Q: A lone phenylalanine, at the end of a helix, stands out in this site on the target, a YaiI/YqxD family protein from Amphibacillus. The binder is an antibody Fv.

The target sequence is: MLIYVDGDACPVVNEVIETAAQFSLKVVIVKSYAHYSITAYPEHVKEVYLDRSREAVDYRILSLMDKGDIVVTQDYGLAALVLQKSGHAISPRGFQYNQDNIERLLASRHQSAQIRRQGGRTKGPKPFSNTDKTQLIMQFTKLIQSL

The starting design is: VH: QVQLQQSGADLVRPGASVKLSCTASGFTFTKSYIHWVKQRPEQGLEWIGRINPRSGVTKYAPKFQDKATLTADTSSNTAYLQLSSLTSEDTAVYYCGRHPYFESWGQGTTLTVSS VL: DIVMTQSQKLMSTSVGDRVSITCKASQIVYIRLAWYQQKPGQSPKPLIYLATVRQTGVPDRFTGSGSGTDFTLTINNVQSDDLADYFCLQYQMRTSTFGAGTKLELK

Co-folded model of the target and the binder:
């Protein structure tokens, strides 16, 4: 079981790395060369770099992951595809995606995009706080324990 | 059921070395960190370090960096704590535990260092 | 290193009381905090992990609370069997550290 993270977009990469370490699980950070870093990650972390745009990160994650792997993502589209591949998906805020909620979330995203194309406004996401990080740690740990 | 069976009490001389063992059953040994803790009445509980049994990678508390050596044998599901250059301050009960929050504890090994 | 402080070394109580044992971290540990009970001659017994989650088999009169740096173990309706030492453990990233412990005894 491996854990995949979009290294360009995920605001809780450190919390994912630390939680995975406590269960001896490997983390794969997928990112573009635009976010290249000489950061010294712990031994359980692997970086995978792309020579393409940010949109390619989602396809790369899907190509690398297997059944039973976990993906941390805010993208409902990626989460839906992970679930179709019999993986597990959790948001950086600790919300676990499943077959019961994914269709509703995709519908909400479509409606929000349609409103923006018509010049309307939708609520933006809240900034990340220590409470959000705490929620991720709690829910991510529980997800790992259930598997 | 998860079990961590530790080696029996030991009496050793100052300056010697000792190797304490912790044999695991009831879980996949290579999928959990094994942690070690020292307990003295006046010092309480002190974390010594941890080992990943699959990779052999270790992490130590600074106080134990030059005192303790952690190893693991995946063929016998056994983790080891070696203590070197023993002094009376090494007299303690030593525990092994699974996961960082010690979900399971061994029964403890009493080590006495006496001349 | 992260220092864990349990400010009360000894607490006296009566059966049926509610007691609160505190633990303070010198640095943020979010919710990577556990509680243990220990009786003489025994291994520590796990009570709480992730600051608030009870281990299997632990009575619901034991509750954990807090996040960040300030944590509390609350024992409602204290039983004579609850008289023991209680200590916290932080397990944030680098090293684990224990509190010095709080002894709970009868008045």
């Amino acid at each position: 079981m491996l854990i995949y993270v979009d290294g360009d977009a995920c605001p809780v990469v450190n919390e994912v790395i630390e939680t995975a370490a406590q269960f001896s699980l490997k983390v794969v950070i997928v990112k573009s060369y635009a976010h290249y870093s000489i950061t010294a990650y712990p031994e359980h972390v692997k970086e995978v770099y792309l020579d393409r745009s940010r949109e390619a990160v989602d396809y790369r994650i899907l190509s690398l992951m297997d059944k039973g792997d976990i993906v941390v993502t805010q993208d409902y589209g990626l989460a839906a595809l992970v679930l179709q591949k019999s993986g597990h998906a959790i948001s950086p805020r600790g919300f676990q995606y499943n077959q019961d909620n994914i269709e509703r979330l995709l519908a909400s995203r479509h409606q929000s995009a349609q409103i923006r194309r018509q010049g309307g406004r939708t609520k933006g996401p809240k900034p990340f706080s220590n409470t959000d990080k705490t929620q991720l740690i709690m829910q991510f740990t529980k997800l790992i324990q259930s598997l | 059921q998860v079990q961590l069976q530790q080696s029996g009490a030991d009496l050793v001389r100052p300056g010697a070395s000792v190797k304490l063992s912790c044999t695991a059953s009831g879980f996949t040994f290579t999928k959990s960190y094994i942690h070690w803790v020292k307990q003295r009445p006046e010092q309480g509980l002190e974390w010594i370090g941890r080992i990943n049994p699959r990779s052999g990678v270790t992490k130590y508390a600074p106080k134990f960096q030059d005192k303790a050596t952690l190893t693991a044998d995946t063929s016998s599901n056994t983790a080891y704590l070696q203590l070197s250059s023993l002094t009376s301050e090494d007299t303690a009960v030593y525990y092994c535990g699974r996961h960082p929050y010690f979900e399971s504890w061994g029964q403890g090994t009493t080590l006495t260092v006496s001349s | 290193d992260i220092v864990m402080t349990q400010s009360q070394k000894l607490m006296s109580t009566s059966v049926g009381d509610r007691v609160s044992i505190t633990c303070k971290a010198s640095q943020i540990v979010y919710i990577r905090l556990a509680w243990y009970q220990q009786k003489p001659g025994q291994s520590p017994k796990p009570l709480i992990y992730l600051a608030t989650v009870r281990q299997t088999g632990v009575p619901d009169r034991f509750t954990g609370s807090g996040s960040g740096t300030d944590f509390t173990l609350t024992i409602n309706n204290v039983q004579s069997d609850d008289l023991a030492d209680y200590f916290c453990l932080q397990y944030q990233m680098r090293t684990s550290t224990f509190g010095a412990g709080t002894k709970l005894e009868l008045k």

How should I read the results?

A: Every structure and outcome here is a computed prediction, with no experimental check. Numbering runs sequentially along each chain and follows no antibody scheme. Binder residues carry VH or VL, and the rest are the target's. Each design modifies the incumbent, the best so far.

Q: How does a design with VH K to L at position 31, VH Y to L at 33 and VL Y to Q at 30 rank against the start?

A: The start is predicted to bind more strongly and stays. VL Y30 rests against N130, K133 and I137, while both VH residues only graze the target. Losing that ring may be the cost, but the variant has no reliable placement to confirm it.

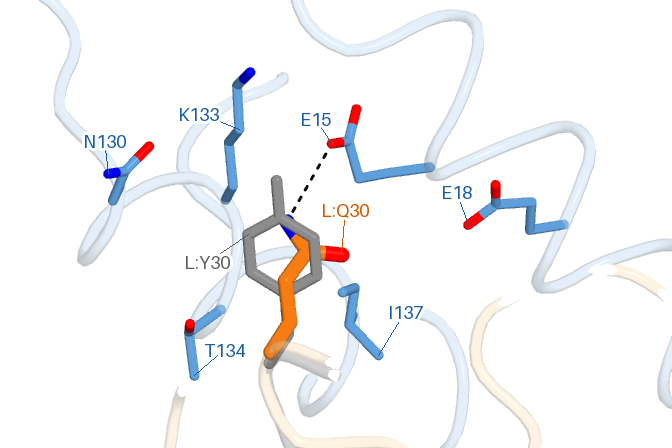
VL Y to Q at position 30 is shown near N130, K133 and I137, with the old side chain gray, the new orange and target residues blue. Only one of the repeated predictions is pictured each time, with dashes for its possible hydrogen bonds; a bond that most other predictions lack is treated as absent in the text.

Q: How would VH R to E at position 54, VL I to L at 31 and VL R to N at 32 change engagement?

A: They greatly weaken predicted engagement. VL I31 fits against T134, I137 and M138, VL R32 hydrogen-bonds to T19, and VH R54 brushes K26. Altered branching or shorter reach could spoil the VL contacts, though neither is isolated.

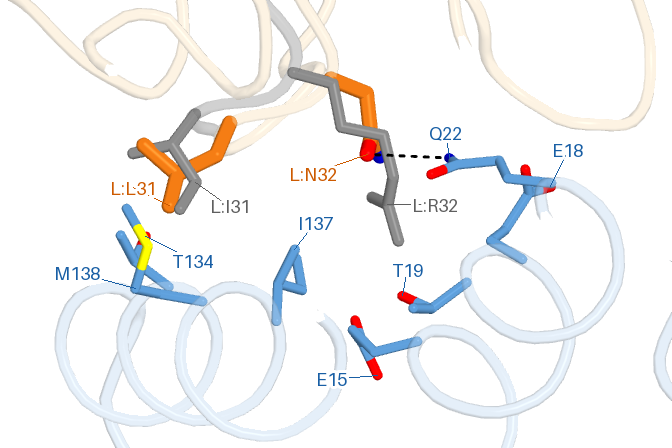
VL R to N at position 32 and I to L at 31 appear near E18, T19, I137 and M138.

Q: Does VH Y to S at position 33, with VH H to Q at 99, retain, exceed or fall short of the incumbent's binding?

A: It falls short in the prediction. VH Y33 skims A21, S24 and E43, and VH H99 skims Q22. Such light contacts do not explain the loss.

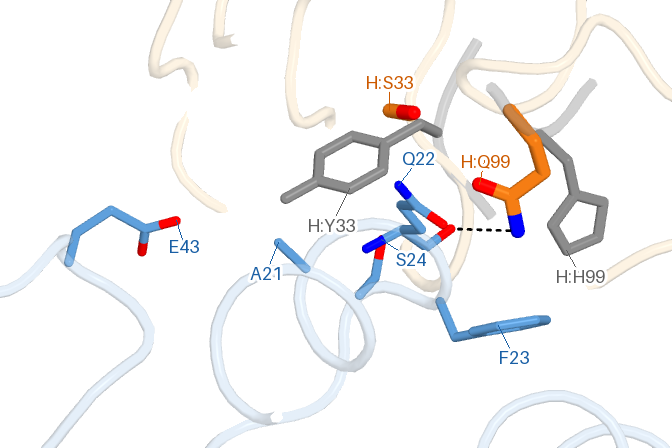
VH Y to S at position 33 and H to Q at 99 appear near A21, Q22 and S24.

Q: Where does VH Y to F at position 101, with VL Y to F at 49, rank?

A: The incumbent is predicted to bind far more strongly. Both substitutions remove a hydroxyl. Framework residue VL Y49 hydrogen-bonds to Q145, which phenylalanine's side chain cannot do, while VH Y101 only grazes F23. That bond is a plausible cause, but either substitution could contribute.

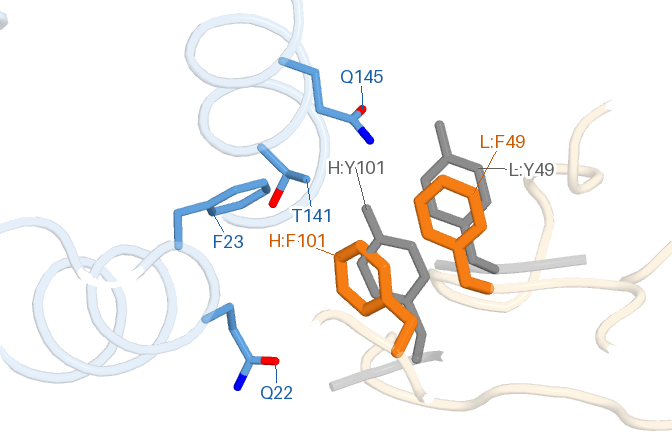
Y to F at VH position 101 and VL position 49 is shown with F23 and Q145.

Q: What do VL Y to W at position 30 and VL Q to D at 92 do to engagement?

A: They sharply weaken it in the model. Tryptophan may be too bulky where VL Y30 meets N130, K133 and I137. VL Q92 lies just by E18, so an aspartate there may be repelled.

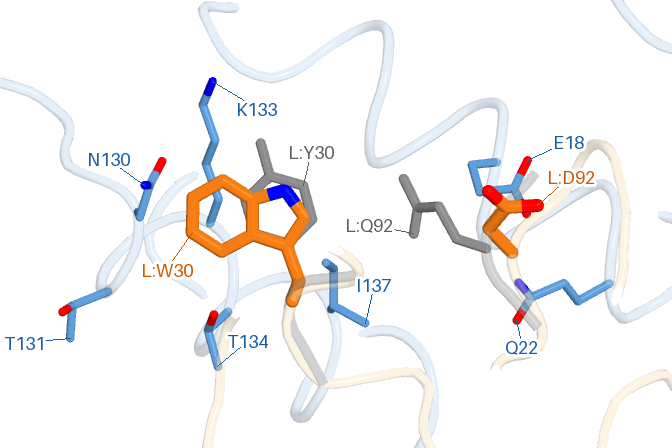
VL Y to W at position 30 and Q to D at 92 are overlaid on the earlier pose near E18, N130 and K133.

Q: How does binding compare with VL R to A at position 32 alone?

A: Predicted binding falls far short. This CDR-L1 arginine lies against E18 and I137 and hydrogen-bonds to T19, bridging two helices. Alanine presumably lacks both the reach and the polar tip needed.

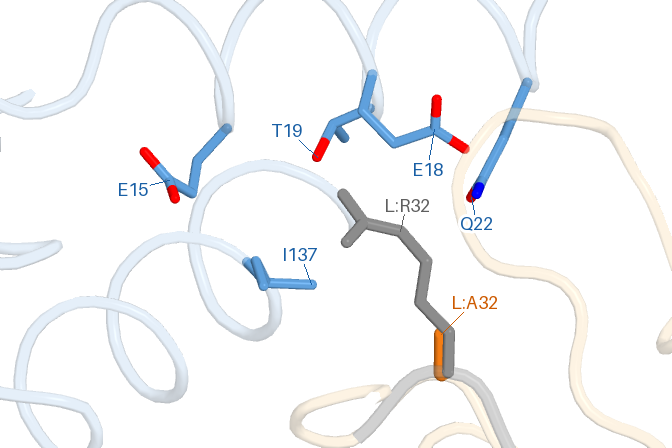
VL R to A at position 32 is overlaid on the earlier pose near E18, T19 and I137.

Q: Which is stronger, the incumbent or VH Y to N at position 101?

A: The incumbent, by a wide predicted margin. VH Y101 makes only glancing contact with F23, which hardly explains so large a drop. A large ring may help fill space or support CDR-H3.

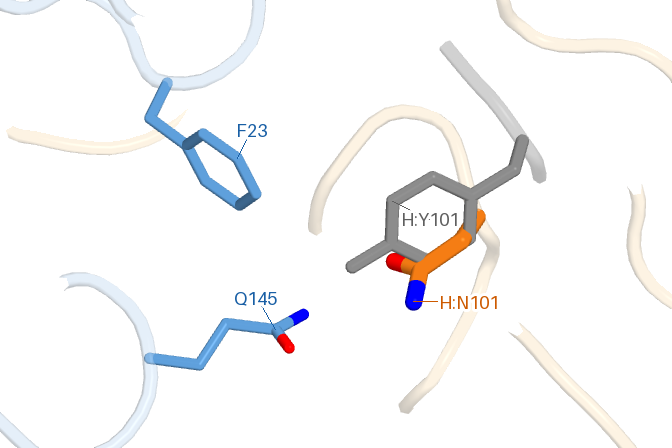
VH Y to N at position 101 appears with F23 and Q145.

Q: How does engagement respond to VH P to R at position 100 and VL L to G at 50?

A: It is predicted to weaken greatly. VL L50 covers M138 and T141, which glycine has no side chain to do. VH P100 makes no consistent contact, but replacing it might reshape its loop.

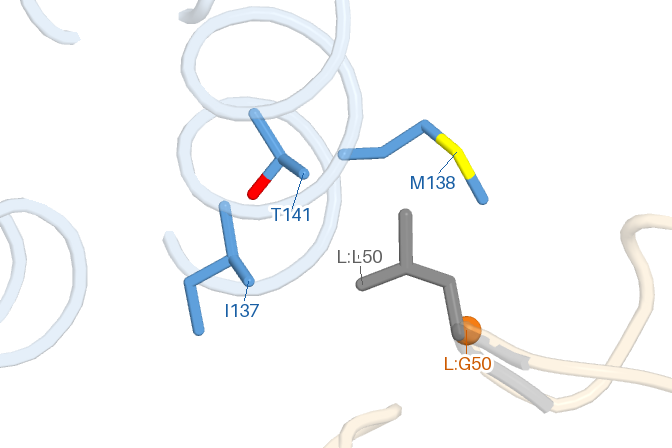
VL L to G at position 50 is overlaid on the earlier pose near M138 and T141.

Q: Where does binding stand with VH Y to L at position 33, VH R to Y at 54 and VL T to S at 52?

A: Predicted binding is roughly retained, so the incumbent stays. VH L33 gains a backbone hydrogen bond to S24, while VH position 54 loses its faint touch on K26 and VL M93 stops packing against E18. VL position 52 still grazes M138. Gains and losses may cancel.

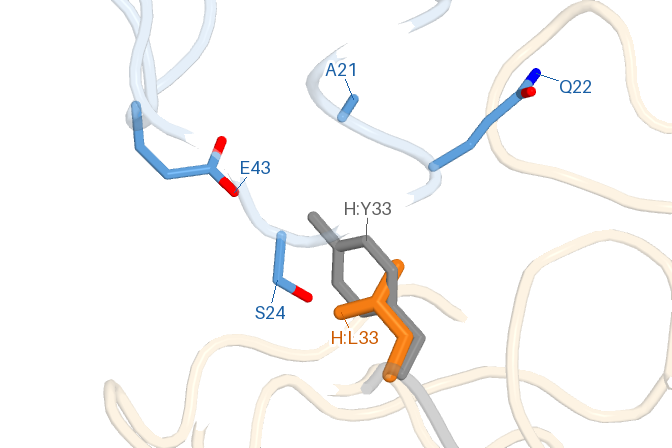
VH Y to L at position 33 appears near A21, S24 and E43.

Q: How does VL M to G at position 93 rank?

A: The variant appears stronger in the prediction and becomes the incumbent. Methionine presses against E18, whereas glycine only brushes E18 and Q22, and VH Y33 gains a backbone hydrogen bond to S24. Less bulk in CDR-L3 may let the Fv settle better.

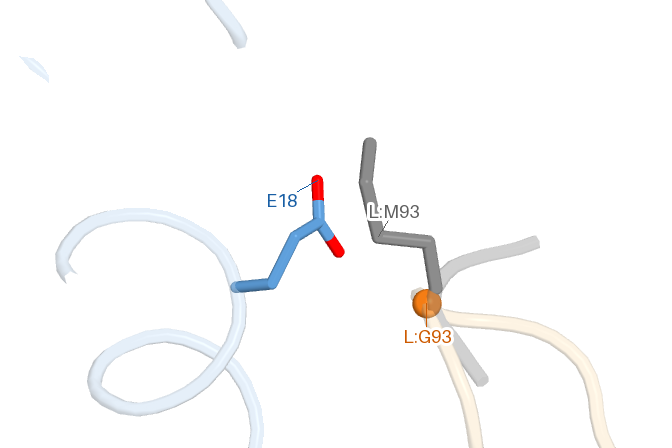
VL M to G at position 93 is shown beside E18.

Q: How would VH V to I at position 57, VL R to L at 32 and VL L to V at 50 affect engagement?

A: Modelled engagement weakens greatly. Leucine cannot replace the hydrogen bond from VL R32 to T19, and valine may not reach M138 and T141. VH V57 lies against E43, so added bulk there could also matter.

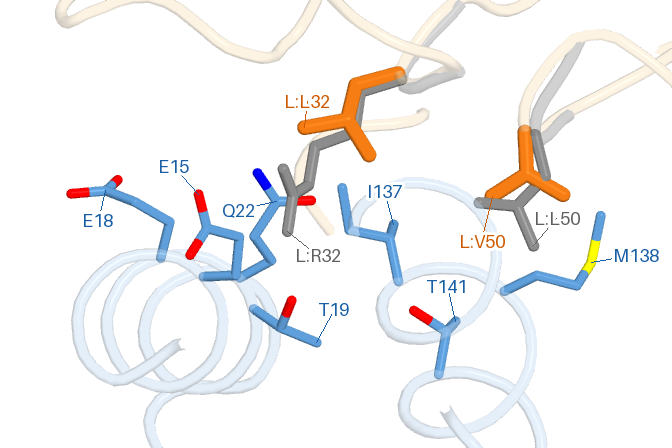
VL R to L at position 32 and L to V at 50 are overlaid on the earlier pose near T19, M138 and T141.

Q: Does VH Y to W at position 101, with VL Q to K at 92, match, exceed or trail the incumbent?

A: It exceeds the incumbent's predicted binding, and both substitutions carry forward. VH W101 settles against Q22 and F23, where tyrosine offers little contact. VL K92 forms a salt bridge with E18, whereas glutamine has no stable partner. VL R32 also gains a salt bridge to E18 and a hydrogen bond to Q22. The broader ring and the complementary charge may both help.

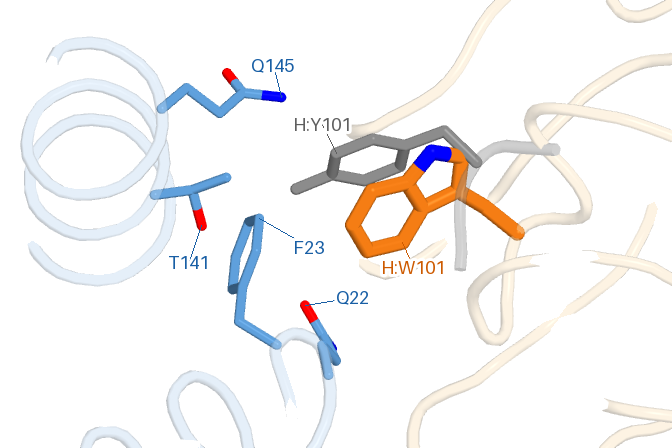
VH Y to W at position 101 appears with Q22 and F23.

Q: Where does VH S to R at position 55, with VL L to T at 50, rank?

A: The incumbent is expected to bind far more strongly. Threonine is shorter and more polar than VL L50, probably a poorer partner for M138. VH S55 skims E43, but any attraction arginine offers there does not rescue the pair.

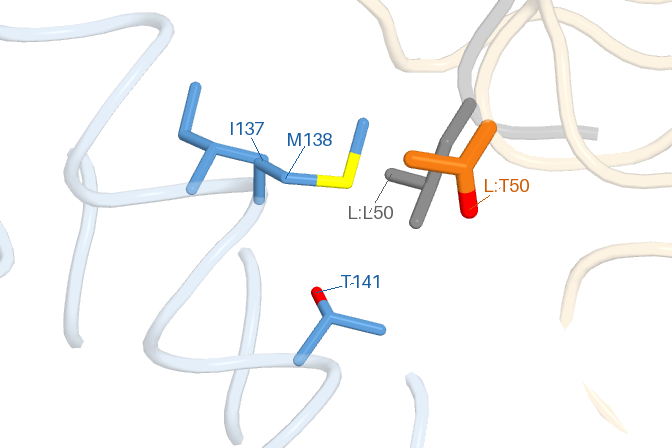
VL L to T at position 50 appears near I137, M138 and T141.

Q: What happens to engagement with VL I to L at position 28, VL Y to N at 49 and VL Y to A at 91?

A: It drops steeply in the prediction. VL Y49 lies against Q145 and bonds to it, and VL Y91 rests on Q22. Losing these rings likely matters more than altering VL I28, which just reaches N130.

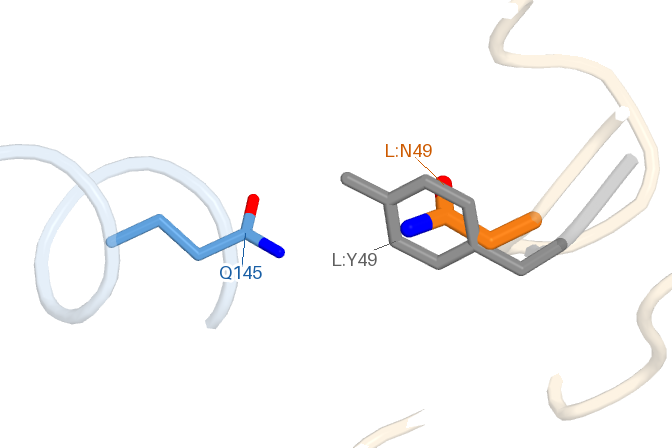
VL Y to N at position 49 is shown beside Q145.

Q: How does binding compare after VH Y to W at position 33, VH N to S at 52 and VL Y to Q at 49?

A: It is predicted to fall far short. In the incumbent, VH Y33 meets A21, VH N52 hydrogen-bonds to E43, and VL Y49 holds Q145. All are put at risk, and without a dependable pose the cause stays open.

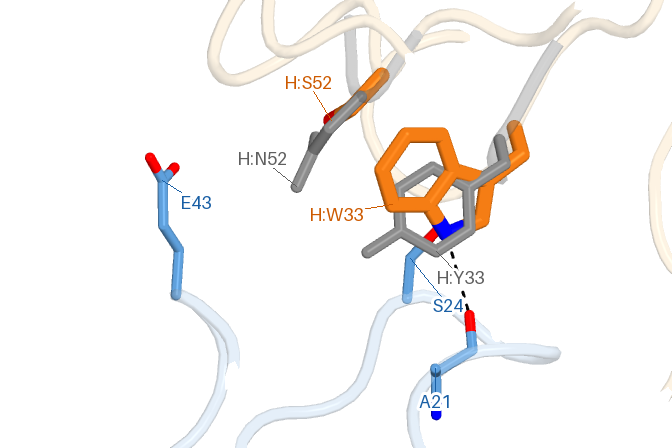
VH Y to W at position 33 and N to S at 52 appear near A21, S24 and E43.

Q: How do VH Y to V at position 33, VH N to D at 52 and VL R to F at 94 rank together?

A: This design is predicted to be far stronger and becomes the incumbent. VL R94 has no lasting contact, but VL F94 nestles among E18, A21, P42 and H44. VH position 33 shifts its packing from A21 to S24, and VH position 52 moves its hydrogen bond from E43 to S24. VH R54 and the VH T30 backbone also bond to S24, and VH R50 to the A21 backbone, while VL R32 loses its bond to Q22. The new packing and polar network may share the credit.

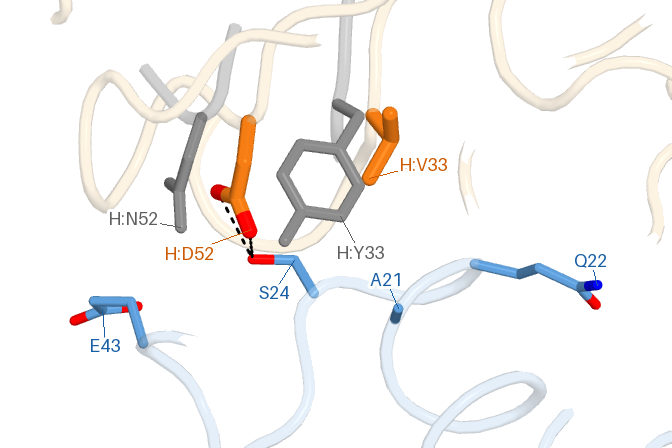
VH Y to V at position 33 and N to D at 52 appear near A21, S24 and E43.

Q: How would VL L to I at position 50, VL G to H at 93 and VL F to S at 94 change engagement?

A: They greatly weaken computed engagement. VL I50 still covers M138 and T141, but VL H93 loses glycine's backbone hydrogen bond to E18, and VL S94 keeps none of the ring's packing. VH T30 and VH R54 release S24, although CDR-H3 gains some packing. The CDR-L3 substitutions seem the likelier cause.

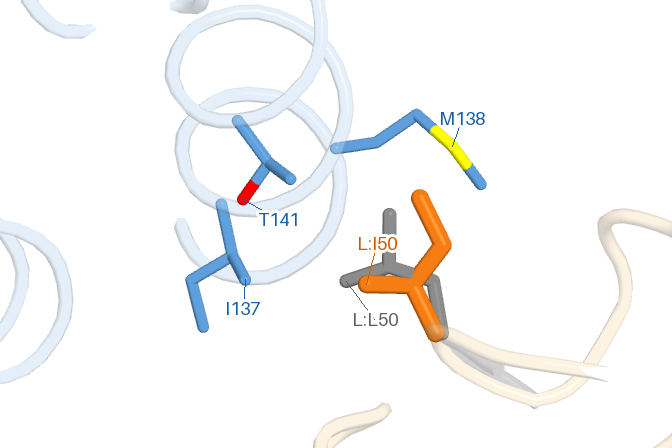
VL L to I at position 50 appears near I137, M138 and T141.

Q: Which design is best overall?

A: The one carrying VH V33, VH D52, VH W101, VL K92, VL G93 and VL F94. It is predicted to bind far better than the start, with a confidently modelled interface.

Its sequence is: VH: QVQLQQSGADLVRPGASVKLSCTASGFTFTKSVIHWVKQRPEQGLEWIGRIDPRSGVTKYAPKFQDKATLTADTSSNTAYLQLSSLTSEDTAVYYCGRHPWFESWGQGTTLTVSS VL: DIVMTQSQKLMSTSVGDRVSITCKASQIVYIRLAWYQQKPGQSPKPLIYLATVRQTGVPDRFTGSGSGTDFTLTINNVQSDDLADYFCLQYKGFTSTFGAGTKLELK

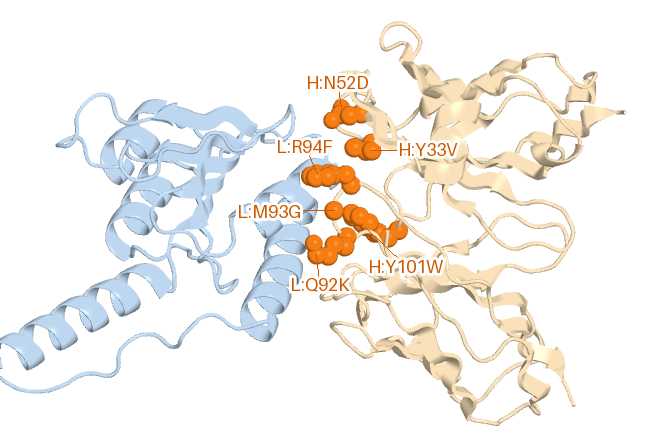
The final complex shows the target in pale blue and the binder in pale orange, with side chains that differ from the start as orange spheres.

Q: What does this target want from a binder?

A: The predictions favor positive charge near E18, from VL R32 and VL K92, with the arginine also reaching T19. They favor glycine at VL 93, a large aromatic at VH 101 against Q22 and F23, and another at VL 94 beside P42 and H44. Around S24, they favor compact VH V33 among hydrogen-bonding partners such as VH D52. Along the helix from N130 to Q145, they favor keeping VL Y30, VL I31, VL L50 and VL Y49 with its hydroxyl.

They disfavor replacing VL R32, shrinking VH 101 or VL 50, and placing an acid next to E18. Only VL 32, VL 93 and VH 101 are changed singly, so the other preferences are inferences from grouped substitutions.